# Side-chain replacements in a nanobody against the toxin CcdB

CcdB is a toxin from Gammaproteobacteria that poisons DNA gyrase. The binder was a 120-residue nanobody directed at a site made of loops, strands and a little helix. All structures and binding changes described here were computed, not measured in the lab.

Target sequence: MQYHAYRNGSNSKEYPYLIDVQSDLIDLLETRMVIPLVPLAYAQHQVPVRISPIIDIEGDSFILMTSEMASVPLSILKEQICSVENQRQVIKDAVDFLFDGF

Starting nanobody: QVQLVESGGGMVQPGGSLRLSCAASGFYFKYSDMSWVRRAPGKGPEWVSTIDDDGSETDYADSVKGRFTISRDNAKNTLYLQMNSLKPEDTALYYCAKPNWFDRRIPAYWGQGTQVTVSS

Co-folded model of the target and the binder:
Amino acid sequence: MQYHAYRNGSNSKEYPYLIDVQSDLIDLLETRMVIPLVPLAYAQHQVPVRISPIIDIEGDSFILMTSEMASVPLSILKEQICSVENQRQVIKDAVDFLFDGF
Amino acid sequence: QVQLVESGGGMVQPGGSLRLSCAASGFYFKYSDMSWVRRAPGKGPEWVSTIDDDGSETDYADSVKGRFTISRDNAKNTLYLQMNSLKPEDTALYYCAKPNWFDRRIPAYWGQGTQVTVSS
Repeated sequence: MQYHAYRNGSNSKEYPYLIDVQSDLIDLLETRMVIPLVPLAYAQHQVPVRISPIIDIEGDSFILMTSEMASVPLSILKEQICSVENQRQVIKDAVDFLFDGF
Repeated sequence: QVQLVESGGGMVQPGGSLRLSCAASGFYFKYSDMSWVRRAPGKGPEWVSTIDDDGSETDYADSVKGRFTISRDNAKNTLYLQMNSLKPEDTALYYCAKPNWFDRRIPAYWGQGTQVTVSS
């Protein structure tokens, strides 16, 4: 589901969550486009920038790793954690910057 | 920014040994899985070995099992590959890799590599 966070079952220590960024109108595929999150506390040399903004999940801060976006099977998106729709514009701006440079 | 700098390559005769090192910076090394990948002349990249963040789980390509040992020192932000019983087929450019977040065998970041040449 677009703008929802899911628990990452693969390499979950460094990348605990995935953000679904694919339109829910595109629902015939067996895959979804997602962006991984890295805990801000673990990223001591990473500075949040326009393409990699800060996203809050249940009171904790994460860096949205927009350039590491990938397609994943629906089977990976089993554990939905929460909606991040209240942060939609921050995520959308990062994705637009990745693809359009503005 | 992620930086990976490999060292320890060289020329050895068959049956010899080498120990590769990789100095890592720009990320929190102790929370990251790490891999070795190699590229033989005229061939595509081949996954060699992966180690998890605390070193408790390791995995190897069949072609190197029992001869190569991956290890890490999280206090020094350093990855190692001990290569024993080297064969001419092991001749390659060896890369330290930070794996992709969804497949541990696929690198997201590579170093410049260190050359290993095994010849009689």

Residues are numbered sequentially along each chain, without an antibody scheme. In the starting model, the nanobody's first binding loop, CDR1, laid Y28 and Y31 against target Y42, while its S32 hydrogen-bonded to target E14. In CDR2, D53 formed a salt bridge with target K13. In CDR3, K98 paired with target E14, and W101 rested on a largely hydrophobic patch of target Y15, L18, V34, P36, A70 and V72.

Each design was built from, and compared with, the best one so far, called the working design.

## D53W

Carrying D53W, the modelled complex appeared more stable than the starting one. The CDR2 aspartate's salt bridge with target K13 was lost, but tryptophan still packed against that lysine, and binder Y28 gained contact with target A43. Lysine has a long hydrocarbon stem, which a broad ring may cover well. This became the working design.

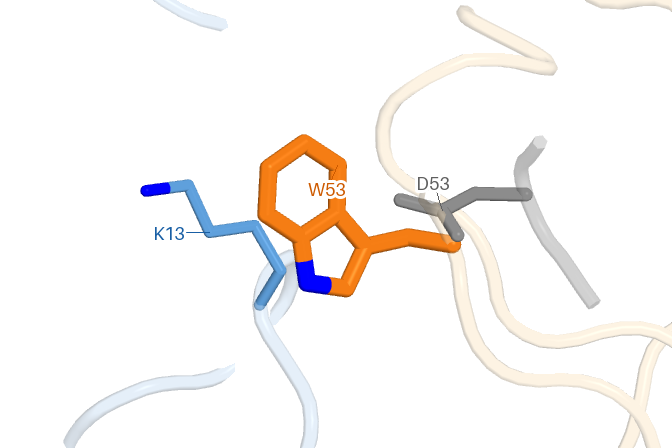
D53W beside target K13, with the old side chain in gray, the new one in orange and the target in blue. The close-ups each come from a single predicted structure, whose polar contacts are dashed; some don't hold up in repeat predictions, and the text doesn't count them.

## S32H

Following S32H, the nanobody was predicted to bind far less tightly, so serine stayed. In the working design, this CDR1 residue only grazed target E14. The variant could not be placed reliably on the target, leaving its contacts unknown, but the position may have too little room for a ring.

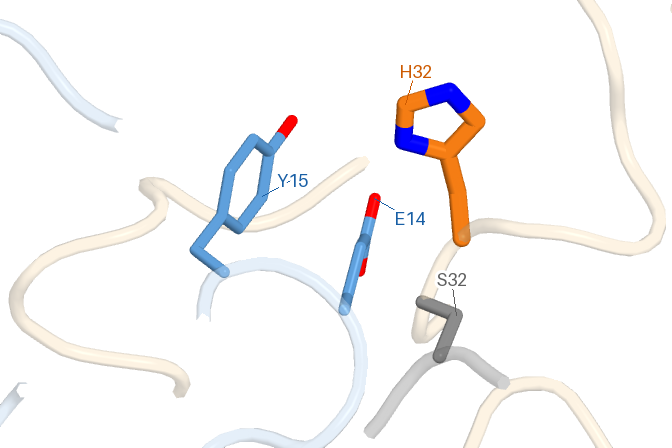
S32H near target E14 and Y15.

## F27Q+Y31K

The F27Q+Y31K variant seemed, in the prediction, to bind less strongly than the working design and was set aside. In CDR1, the backbone of F27 had hydrogen-bonded to target Q44, and Y31 had lain against target K13 and Y42. Both rings gave way to flexible polar chains, but with no dependable model of the complex, neither replacement could be singled out.

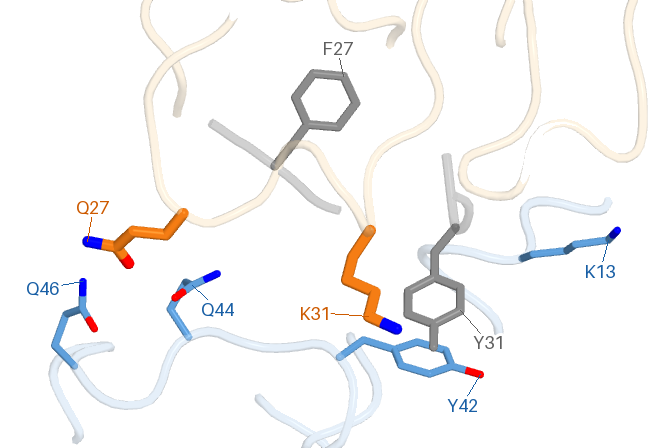
F27Q+Y31K with target K13, Y42, Q44 and Q46.

## K98A

The K98A variant's computed binding fell far below that of the working design, and its position on the target was uncertain. Alanine has neither the reach nor the charge to keep the CDR3 lysine's salt bridge with target E14, which suggests that this pair was an important anchor. Lysine was retained.

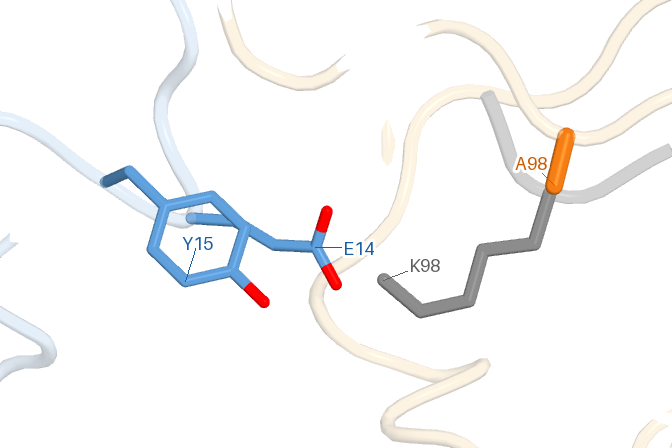
K98A near target E14 and Y15.

## W101H

In our computational screen, W101H was predicted to weaken binding greatly, and it was dropped. The CDR3 tryptophan had covered the hydrophobic patch and hydrogen-bonded to the backbone of target E68. No trustworthy arrangement emerged for histidine, whose smaller, more polar ring probably suited that surface poorly.

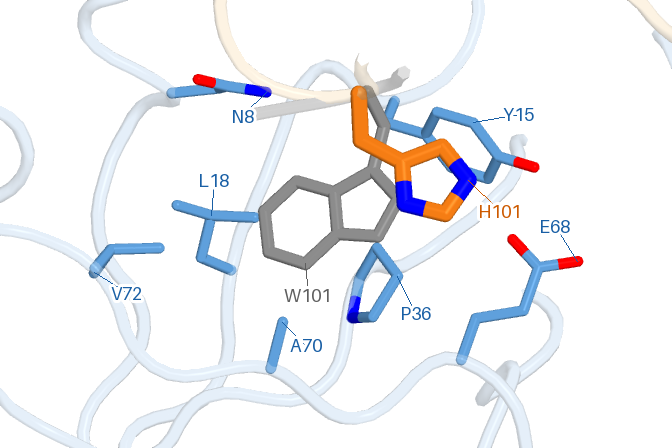
W101H among target Y15, L18, P36, E68, A70 and V72.

## W101Y

The modelled interaction with the target benefited from W101Y, which entered the working design. Tyrosine gave up contact with target V34, A70 and V72 but kept Y15, L18 and P36. It also packed against target E68 while preserving the hydrogen bond to that residue's backbone, and its own backbone now bonded to target S10 as well as N8.

Elsewhere, binder Y28 traded packing on target Q44 for a hydrogen bond to Q46, and binder Y31 reached target E14. The fit of the ring and its polar tip may have mattered more than sheer size.

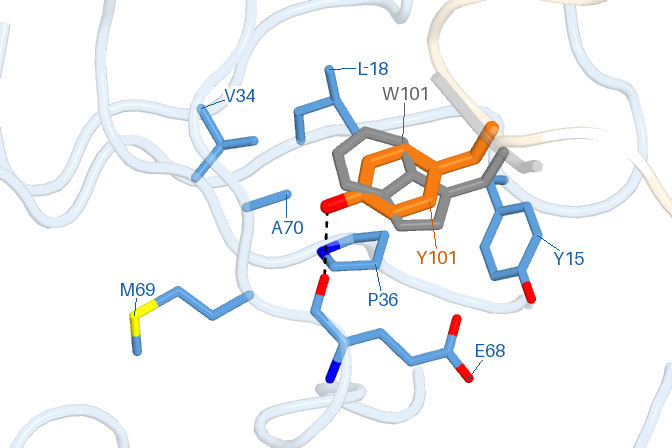
W101Y among target Y15, L18, V34, P36, E68 and A70.

## Y31W

With Y31W, the computed complex appeared less stable, so tyrosine remained. The larger CDR1 ring still met target E14 and Y42, but it lost contact with target K13 and the backbone-to-backbone hydrogen bond with E14. Its bulk may have kept the loop from seating closely, and a new contact between binder F102 and target I76 evidently did not compensate.

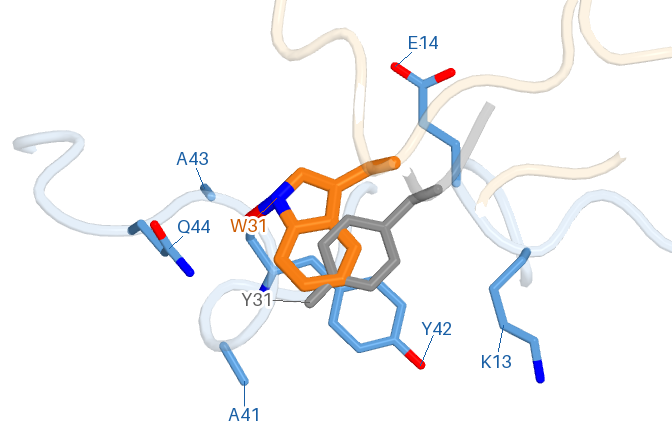
Y31W beside target K13, E14 and Y42.

## Y28H

After Y28H, the nanobody was expected to bind about as tightly as before. The CDR1 tyrosine had touched target Y42 and A43 and hydrogen-bonded to Q46, whereas histidine bonded to the backbone of target Y42. The new bond may have roughly offset the lost contacts. The working design was left unchanged.

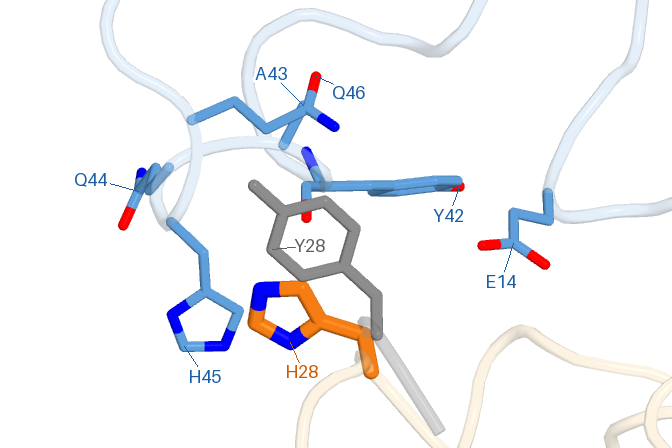
Y28H alongside target Y42, A43, Q44 and Q46.

## Y101I

The models suggested that the Y101I variant bound less strongly, and it was not kept. Isoleucine still touched target Y15, P36 and E68, but lost L18 and the hydrogen bond to the E68 backbone, which its side chain cannot donate.

The nanobody also shifted. Its D52 and S56 made polar contacts with target K13 as its Y31 let go of that lysine, and its Y28 moved from target A43 and Q46 to H45. Hydrophobic character alone was apparently not enough at this CDR3 position.

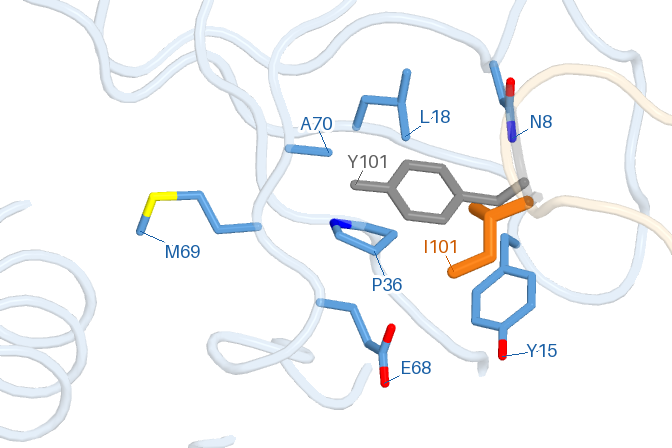
Y101I among target Y15, L18, P36 and E68.

## S32D

In predicted binding, the S32D variant underperformed the working design by a wide margin and was discarded. It yielded no reliable bound structure. Where serine had lightly touched target E14, aspartate would bring extra bulk and set one negative charge beside another, either of which could explain the loss.

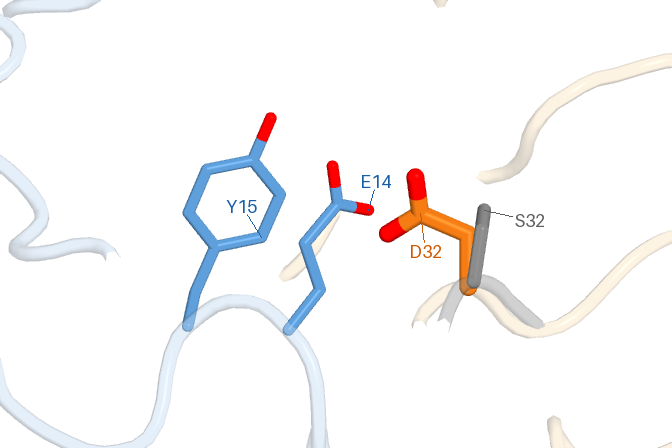
S32D near target E14 and Y15, with the variant laid onto the earlier design's pose.

## Y28N+Y31V

Our screen predicted that Y28N+Y31V would strengthen binding, and both CDR1 replacements were carried forward. N28 exchanged tyrosine's contacts for a hydrogen bond to the backbone of target Y42 and packing against Q44. V31 preserved the packing on target K13, E14 and Y42, along with the backbone bond to E14. Smaller side chains may have let the loop settle more comfortably, although neither replacement was tested alone.

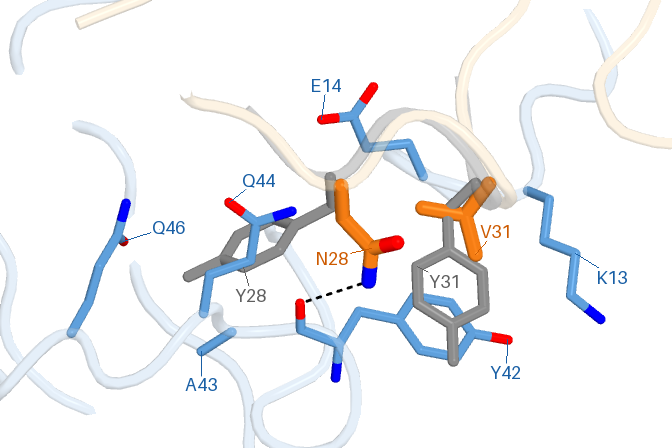
Y28N+Y31V with target K13, E14, Y42 and Q44.

## V31E+W53R

The computed interaction suffered badly with V31E+W53R, and the pair was rejected. E31 kept only its contact with target Y42, losing K13 and E14, backbone bond included, and binder N28 parted from target Q44. R53 still lay against target K13. Each replacement put a like charge near a target residue, glutamate by E14 and arginine by K13, so repulsion at either spot may have contributed.

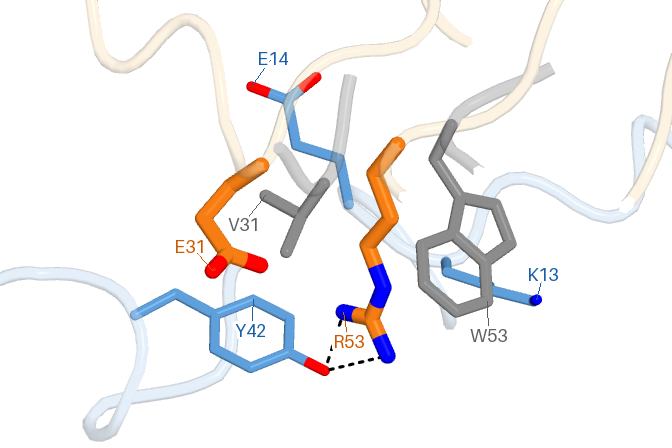
V31E+W53R beside target K13, E14 and Y42.

## N100T

Carrying N100T, the predicted complex appeared more stable, and threonine joined the working design. Neither residue at this CDR3 position made a lasting contact with the target, so the contacts did not explain the gain. Branched threonine might have steadied the loop next to binder Y101.

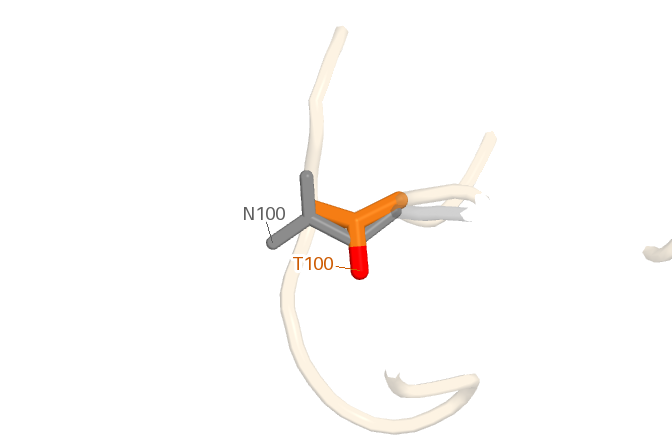
N100T, with no target residue close enough to be drawn.

## D103N

Following D103N, the nanobody was predicted to bind about as tightly as the working design, which kept aspartate. Both residues merely brushed target S10, suggesting that the charge at this CDR3 position mattered little.

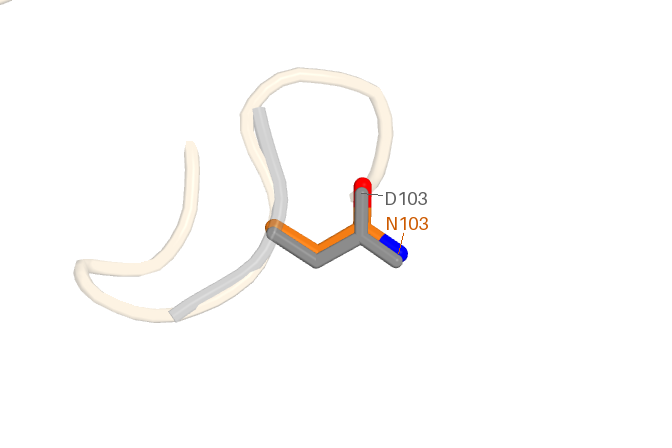
D103N, with no target residue near enough to be shown.

## S32Y+Y101L

The S32Y+Y101L variant seemed, by computation, to bind far less strongly and was not adopted. In the working design, S32 hydrogen-bonded to target E14, while Y101 sat on the hydrophobic patch and bonded to the backbones of target E68 and A70. The variant found no convincing placement. Crowding at position 32 and loss of the polar-tipped ring at 101 were both plausible causes, but could not be separated.

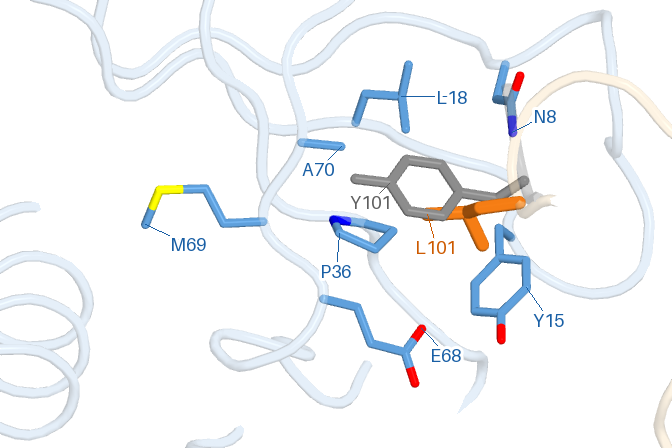
Y101L among target Y15, L18, P36, E68 and A70.

## N28W+W53D

The predicted interaction suffered with N28W+W53D, so neither replacement was kept. W28 packed against target Y42 and Q44 but lacked asparagine's bond to the Y42 backbone. D53 restored the salt bridge with target K13, while binder V31 lost both its contact with that lysine and its backbone bond to target E14. The result agreed with the earlier preference for tryptophan at position 53, though W28 may have shared the cost.

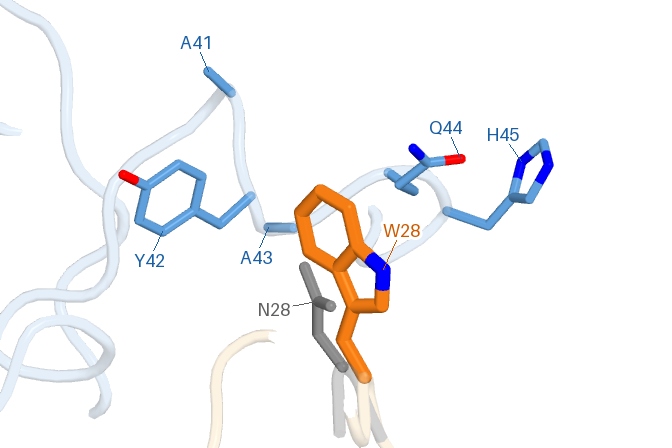
N28W alongside target Y42, A43 and Q44.

## Y28N+Y31V+D53W+N100T+W101Y

The best design overall combined these five replacements. It was predicted to bind far better than the starting nanobody, and its interface was modelled with confidence.

Final nanobody: QVQLVESGGGMVQPGGSLRLSCAASGFNFKVSDMSWVRRAPGKGPEWVSTIDWDGSETDYADSVKGRFTISRDNAKNTLYLQMNSLKPEDTALYYCAKPTYFDRRIPAYWGQGTQVTVSS

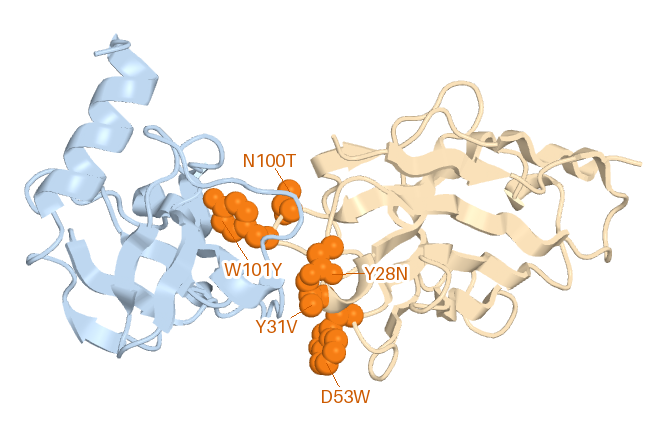
The whole final complex, with the target in pale blue, the nanobody in pale orange and side chains that differ from the start as orange spheres.

## What CcdB wants from a binder

On the target's hydrophobic patch, the predictions favored a sizeable aromatic residue at binder position 101 that could also hydrogen-bond to the backbone of target E68. Tyrosine did best, ahead of tryptophan, while isoleucine and histidine each lost ground. Beside it, binder F102 covered target A70 and V72, and threonine was preferred at position 100 for reasons the contacts did not reveal.

Around target K13 and E14, the models favored a positive K98, a small neutral S32 and an aromatic W53 on the binder. They also favored the compact pair N28 and V31, which hydrogen-bonded to the backbones of target Y42 and E14.

The predictions argued against removing the binder's K98 salt bridge, enlarging or charging its S32, placing tryptophan at position 31, or combining an acid at 31 with a base at 53.